The target was the sulfur carrier protein ThiS from Betaproteobacteria.

Target sequence: MEIELNGVSRQISHGSSVADLVAALSLTGKALAVAVNREVVSSNRWHEHVLESTDRVDIVRAIGGG

Starting antibody Fv, with VH and VL each numbered sequentially: VH: QVQLVQSGAEVKKPGASVKVSCKAFGYTFTDDLIHWVRQAPGQGLEWVGWIDPEDGDTKYAQKFQGRVTMTRDTSISTAYMELSRLRSDDTAVYYCARFLIGRDRDDLDVWGQGTMVTVSS VL: DIQMTQSPSSVSASVGDRVTIACRASQDIWDRVNWYQQRPGKAPQLLIYAADKLESGVPSRFSGSGSGTDFTLTINSLQPEDFATYYCQQAFPGTSTFGGGTKLEIK

Predicted complex (target, then binder):
Amino acid sequence: MEIELNGVSRQISHGSSVADLVAALSLTGKALAVAVNREVVSSNRWHEHVLESTDRVDIVRAIGGG
Amino acid sequence: QVQLVQSGAEVKKPGASVKVSCKAFGYTFTDDLIHWVRQAPGQGLEWVGWIDPEDGDTKYAQKFQGRVTMTRDTSISTAYMELSRLRSDDTAVYYCARFLIGRDRDDLDVWGQGTMVTVSS
Amino acid sequence: DIQMTQSPSSVSASVGDRVTIACRASQDIWDRVNWYQQRPGKAPQLLIYAADKLESGVPSRFSGSGSGTDFTLTINSLQPEDFATYYCQQAFPGTSTFGGGTKLEIK
Repeated sequence: MEIELNGVSRQISHGSSVADLVAALSLTGKALAVAVNREVVSSNRWHEHVLESTDRVDIVRAIGGG
Repeated sequence: QVQLVQSGAEVKKPGASVKVSCKAFGYTFTDDLIHWVRQAPGQGLEWVGWIDPEDGDTKYAQKFQGRVTMTRDTSISTAYMELSRLRSDDTAVYYCARFLIGRDRDDLDVWGQGTMVTVSS
Repeated sequence: DIQMTQSPSSVSASVGDRVTIACRASQDIWDRVNWYQQRPGKAPQLLIYAADKLESGVPSRFSGSGSGTDFTLTINSLQPEDFATYYCQQAFPGTSTFGGGTKLEIK
């Protein structure tokens, strides 16, 4: 299925969660801010948030004063 | 411009260790991973592992577990790969490369020039 | 670990030909495949990322396709400077694995 990740179309497996996406990007255990369709998803809810086709996902790494 | 510059060629005997350096220029060193990839003469590319310069976290290919150590010195924007208990089949060119993370890309966009390590009896 | 099976191991072709190189992953890796070109004596250079996205400065005769387990790199209208070895690479989580490479030779 297709999502928009940081403004770029990407293909992911149907039924993937935000946690699955974070892991696929090699970001597990890093400090991140994640939003889906402009709503922040807390890190404790990533595993239960199932992504849908055409979702707009924004991920930023929050470490290092950046 | 973004650039990775590696230390010079090494000649080692079996059983020794080698430490290769990779100095980063033109970007914030702690923003992205450094991967190490090797290539034996006439052979393909083989992933060795990566280091995250931000926190020092590492991941090694199973083949190298117990023999490889990756470190960094953020004060001089330099990553290191040390391979111990060398044997003749460790003879290869060792590359460092920047791995873009956390956005829309996950790829090795900038490569060092390579460091030839020769292990001979 | 994820195995990347690349074929063919070598190909001989003429200038102007269309060349297709295949890469198969041992499991679903989404679109997380990159393609690299390596000219003799040089470090690899990125061509394609995320299966089908062309790196800046790479000629449009290069294209990638696929998702899941089956991926291809296509070179349309082969040029003399395209003599090189080509590698696929999986970028799925935790590790990185390269295909065995495809050496492209001119007839």

All structures and effects on binding described here are a model's predictions, plausible but not measured.

The first variant carried VL D31N and was predicted to bind far more weakly than the starting design, which served as the reference. In CDR-L1, the aspartate had formed a salt bridge with target R10 and a hydrogen bond to the backbone of target Q11. Asparagine has nearly the same shape but no charge, so losing the salt bridge was the likely cause, although the model could not place this variant reliably.

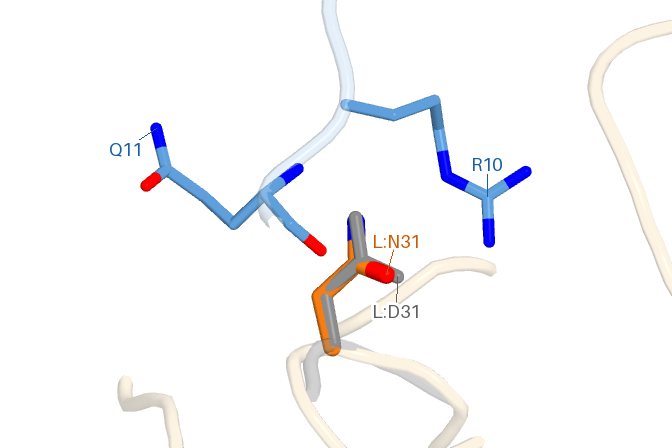
VL D31N laid onto the reference pose, with the old side chain in gray, the new one in orange, and target R10 and Q11 in blue. Each close-up shows one of several predicted models, with close polar atoms joined by dashes; the text follows the consensus of the predictions, so the two can differ.

Carrying VH D106L, the binder was expected to bind less well than the reference. This CDR-H3 aspartate had only grazed target R10 and L25, and the leucine version gave no dependable binding geometry. Opposite charges attract even without close contact, so the aspartate may have helped simply by lying near the target's arginine.

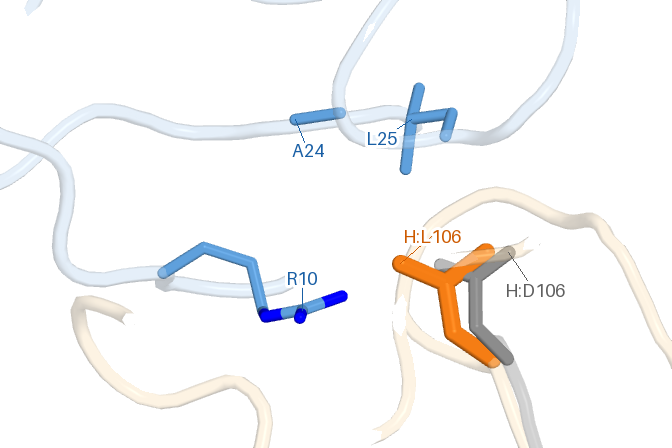
VH D106L laid onto the reference pose, beside target R10, A24 and L25.

The model suggested that VL D31F left affinity far lower than before. Phenylalanine put a bulky, nonpolar ring where the aspartate had paired with target R10 and bonded to the Q11 backbone. The new contacts were uncertain, but a ring could reproduce neither of those polar interactions.

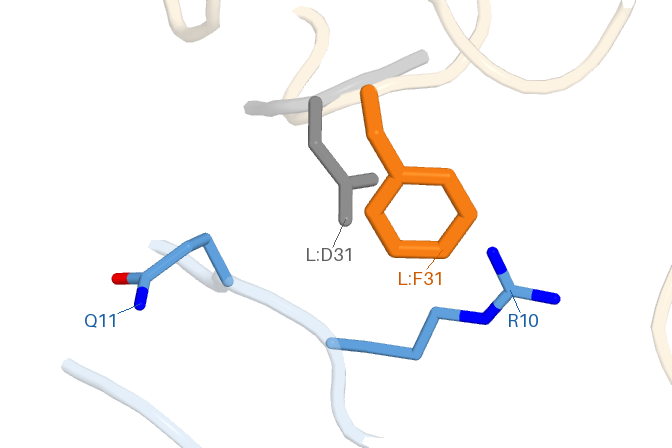
VL D31F with target R10 and Q11.

The VL R32F variant, set against the reference, was a far stronger binder in the prediction. The CDR-L1 arginine had rested against target A24 and L25 and hydrogen bonded to the A24 backbone, but it also held a positive charge close to target R10. Phenylalanine gave up the hydrogen bond and kept the packing on both helix residues. Relief from repulsion, along with a better match to those nonpolar side chains, probably outweighed the lost bond. This variant became the reference.

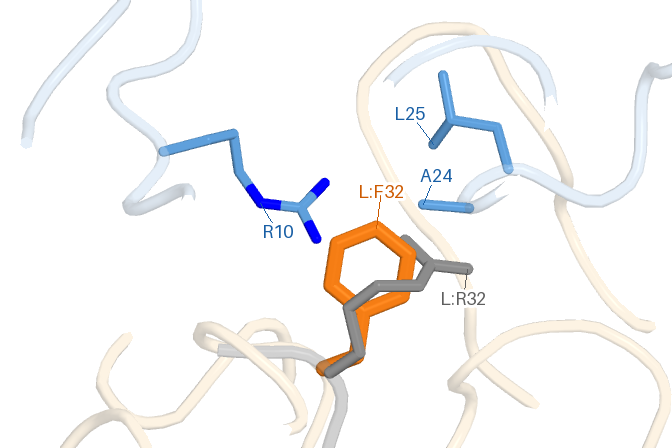
VL R32F with target R10, A24 and L25.

Next came VL A50W, modelled as binding more weakly than the new reference. The small CDR-L2 alanine had sat against target R10. Tryptophan touched both R10 and V8 of the target, but VH D104 lost its own contact with V8 and its backbone hydrogen bond to R10. The large ring seemed to gain its extra contact by crowding out a neighboring loop.

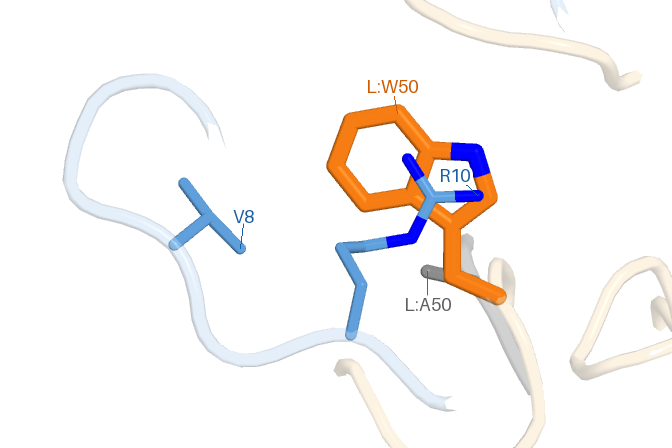
VL A50W with target V8 and R10.

With VL D31F, now alongside VL F32, the binder's computed binding was severely impaired relative to the reference. The swap again removed the carboxylate that engaged target R10 and Q11, and no trustworthy arrangement of the complex emerged. The improvement next door apparently could not make up for it.

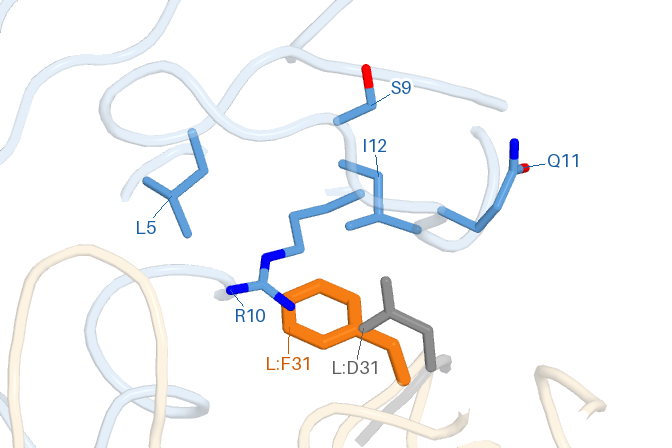
VL D31F among target L5, S9, R10, Q11 and I12.

According to the model, VL W30Y left affinity much lower than before. The CDR-L1 tryptophan had spread across target I12, S13, S16, D20, L21 and A24, spanning strand, loop and helix. Tyrosine kept a hydrogen bond to target S13 but lay only against Q11, I12 and S13, and VL D28 lost its bond to that serine. The smaller ring appeared unable to cover the strand and reach the helix at once.

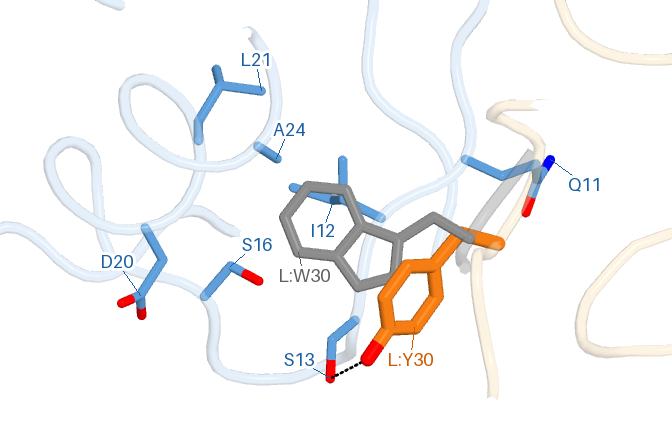
VL W30Y with target Q11, I12, S13, S16, D20, L21 and A24.

Set against the reference, the VL K53Q variant was a weaker predicted binder. The CDR-L2 lysine had leaned on target V8 and donated a hydrogen bond to the backbone of target S9. Glutamine preserved the packing but not the bond, perhaps because it is shorter. A new contact between VH I101 and target R61 was not enough to compensate.

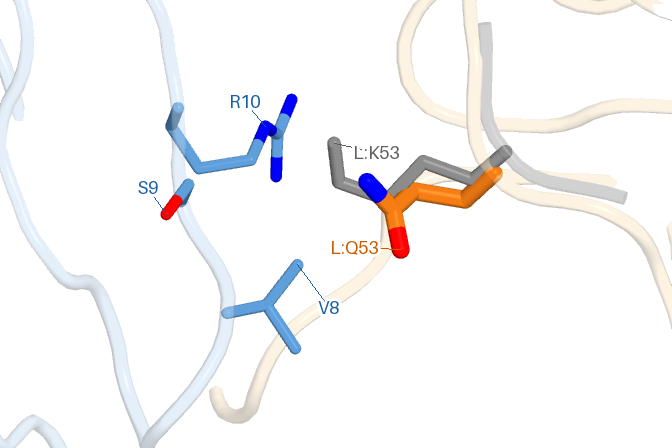
VL K53Q with target V8, S9 and R10.

The next swap was VL F32Y, and this binder was predicted to bind far more weakly than the reference. Tyrosine still lay against target A24 and L25 and now also touched R10, while VH D104 lost its backbone hydrogen bond to that arginine. The only chemical difference was a hydroxyl group, which may have disturbed the arrangement around target R10 or been costly to bury.

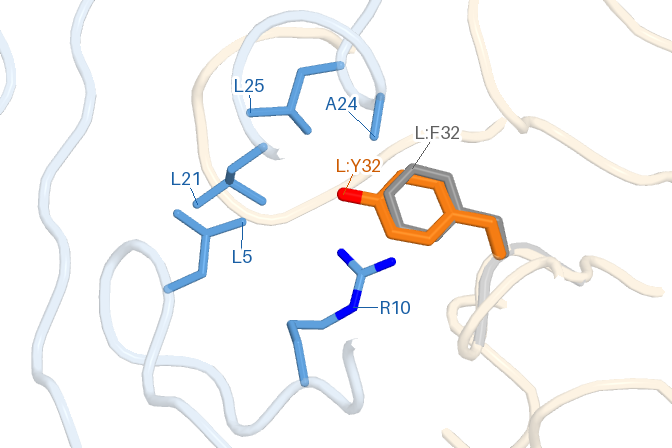
VL F32Y among target L5, R10, L21, A24 and L25.

Carrying VH D52G, the binder was greatly impaired in modelled binding compared with the reference. This CDR-H2 aspartate had formed salt bridges with target K30 and R61. Glycine removed the side chain altogether, and the model no longer settled on a convincing complex. VH D55 and D57, which had also paired with target K30, apparently could not cover for it, and glycine may have loosened the loop as well.

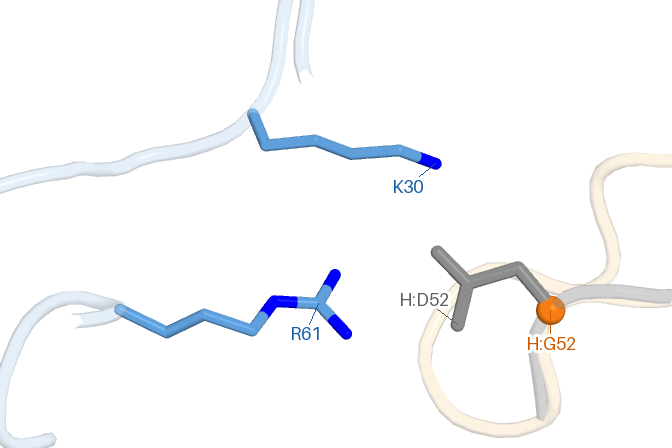
VH D52G laid onto the reference pose, beside target K30 and R61.

The model indicated that VL D31N, this time in the VL F32 background, left affinity far below that of the reference. As before, the variant's placement was too uncertain to interpret. An amide could in principle still bond to the backbone of target Q11, so the result again pointed to the charge pairing with target R10.

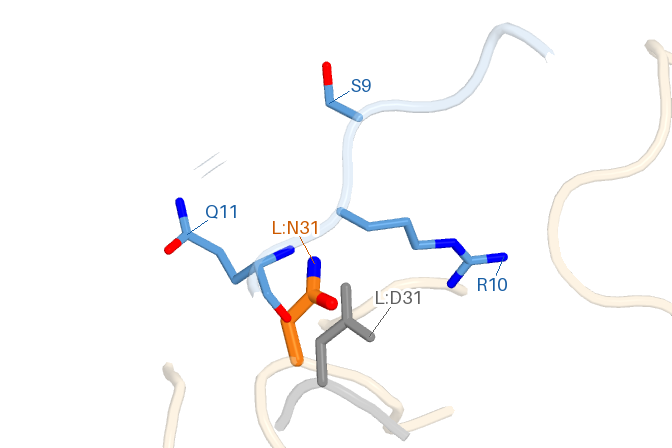
VL D31N with target S9, R10 and Q11.

The VL K53L variant was computed to be a weaker binder than the reference. Leucine could not form lysine's hydrogen bond to the target S9 backbone, and it only brushed target V8, even though both side chains are hydrophobic. Together with the glutamine result, this suggested that the position needed both lysine's reach and its charged, hydrogen-bonding tip.

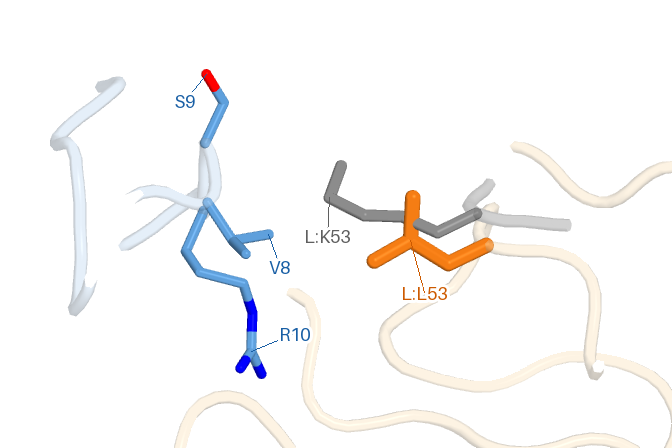
VL K53L with target V8, S9 and R10.

Then came VL P93K, which was predicted to bind more strongly than the reference. The CDR-L3 proline had simply rested on target A24, whereas lysine made a backbone-to-backbone hydrogen bond with it. Proline lacks a backbone NH, so the gain plausibly came from supplying that donor more than from adding a charge. Elsewhere, VH E54 picked up a contact with target I63. This variant, carrying VL R32F+P93K, became the reference.

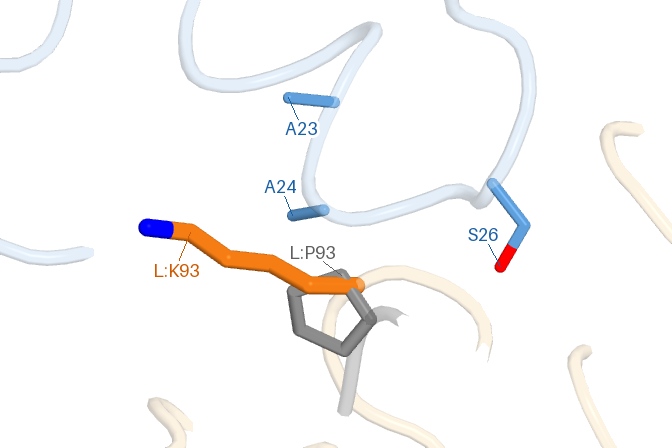
VL P93K with target A23, A24 and S26.

With VL D28S, the binder's expected binding was essentially unchanged from the reference. The CDR-L1 aspartate had hydrogen bonded to target S13, which the shorter serine hardly reached. The contact between VH E54 and target I63 also disappeared, so neither interaction seemed to contribute much. The swap was not carried forward.

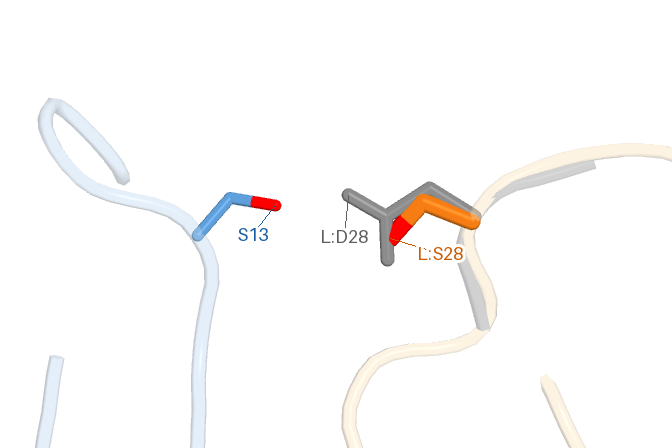
VL D28S with target S13.

The model suggested that VL K93M left affinity about where it was. Methionine kept the backbone hydrogen bond with target A24 and added packing against target A23 and A24, while VH E54 lost touch with target I63. That a neutral residue did as well as lysine supported the idea that the backbone mattered most here. The reference kept its lysine.

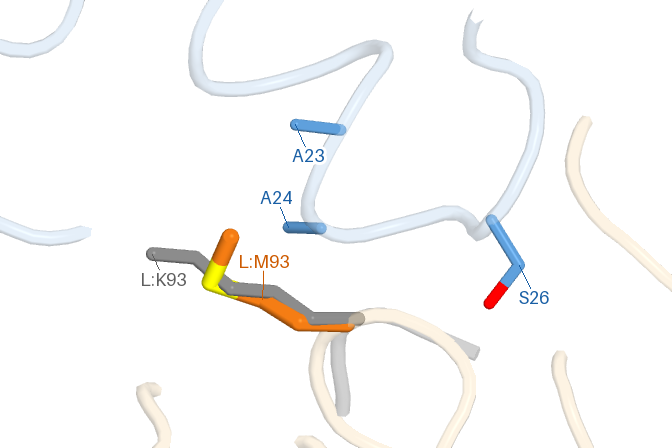
VL K93M with target A23, A24 and S26.

Beside the reference, the VL A50K variant was a far weaker binder in the model. Like alanine, lysine lay against target R10, but it brought a positive charge close to the arginine's own. VH D104 lost its backbone hydrogen bond to R10, and VL K53 lost its hold on target V8 and S9. Added bulk, as with tryptophan, was probably compounded here by repulsion.

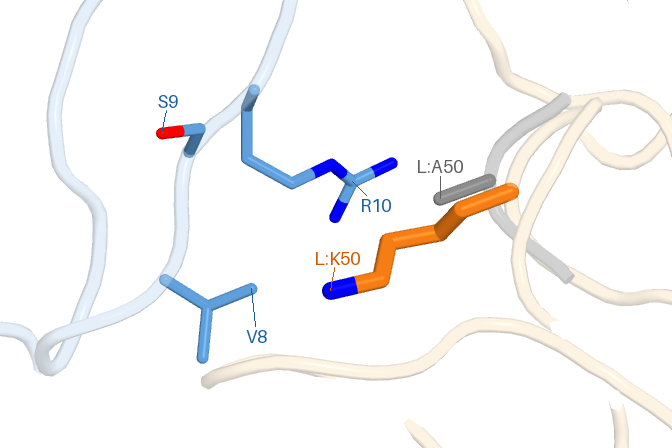
VL A50K with target V8, S9 and R10.

Another variant carried VL D31Y and was predicted to bind much more weakly than the reference. Tyrosine stayed against target R10, but without aspartate's salt bridge or its bond to the target Q11 backbone. The disruption also spread: VH D106 lost the salt bridge it made with R10 in this reference, VL A50 lost contact with R10, and VH D104 came away from target V8. VL K53 ended up near R10 too, likely adding repulsion.

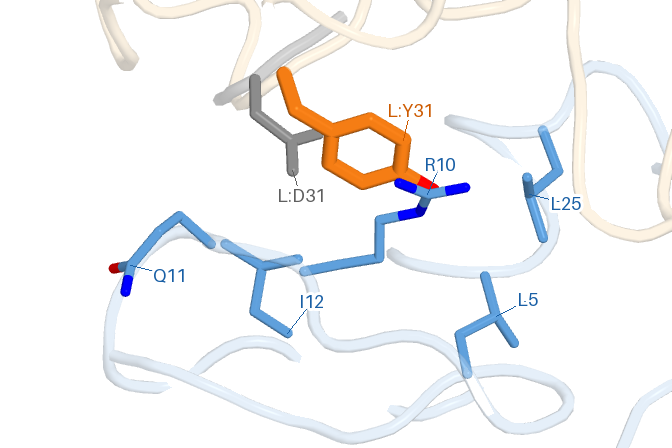
VL D31Y among target L5, R10, Q11, I12 and L25.

Carrying VL D31F on top of VL R32F+P93K, the binder was impaired in predicted binding relative to the reference. The ring lay against target L5 and R10 in place of aspartate's polar bonds, and the VH contacts shifted. VH I101, R103 and D106 gained contacts with target R61, I59 and S26, respectively, while VH D52, E54 and D55 lost theirs with target R61, I63 and K30. The drop was milder than for this swap in earlier backgrounds, though the contacts did not clearly show why.

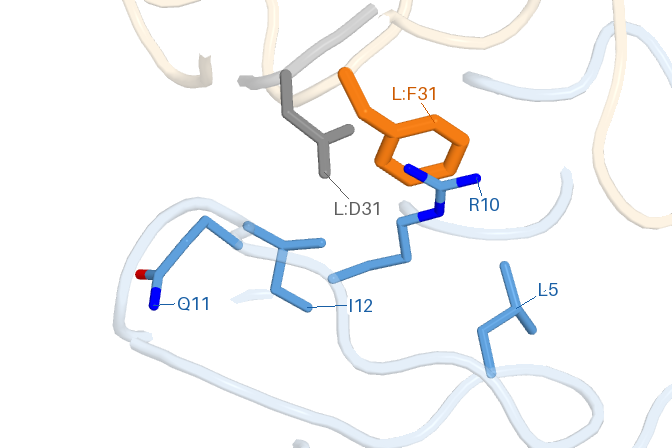
VL D31F among target L5, R10, Q11 and I12.

The best design overall was VL R32F+P93K, predicted to bind far more strongly than the start: VH: QVQLVQSGAEVKKPGASVKVSCKAFGYTFTDDLIHWVRQAPGQGLEWVGWIDPEDGDTKYAQKFQGRVTMTRDTSISTAYMELSRLRSDDTAVYYCARFLIGRDRDDLDVWGQGTMVTVSS VL: DIQMTQSPSSVSASVGDRVTIACRASQDIWDFVNWYQQRPGKAPQLLIYAADKLESGVPSRFSGSGSGTDFTLTINSLQPEDFATYYCQQAFKGTSTFGGGTKLEIK

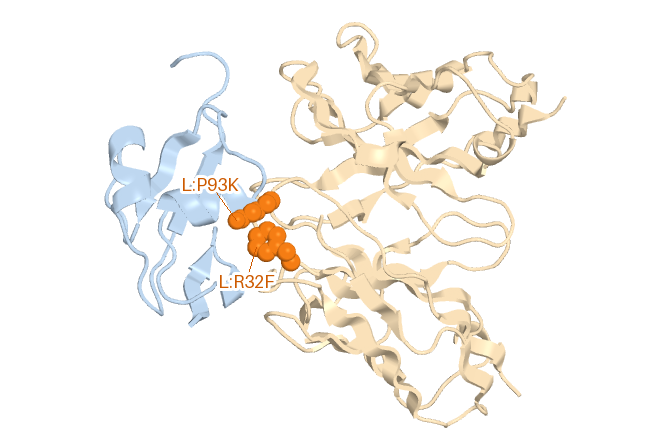
The whole final complex, with the target in pale blue, the binder in pale orange, and the side chains changed by VL R32F+P93K as orange spheres.

Taken together, the predictions favored a binder that met the target's positive charges with acidic side chains. Target R10 was best served by aspartates at VL 31 and VH 106, and every replacement tried at VL 31 did worse, even the similarly shaped asparagine. Target K30 and R61 called for aspartate at VH 52, with VH D55 and D57 also pairing with K30.

Around those charges, the model favored a broad tryptophan at VL 30 to span strand and helix, a nonpolar phenylalanine at VL 32 against target A24 and L25, a small alanine at VL 50, and a long lysine at VL 53 to reach the target S9 backbone. At VL 93 it preferred a residue whose backbone could bond to target A24, with lysine and methionine about equal, while VL 28 tolerated serine. The features to avoid, by these predictions, were positive charge beside target R10 at VL 32 or 50, extra bulk at VL 50, a tyrosine hydroxyl at VL 32, and proline at VL 93.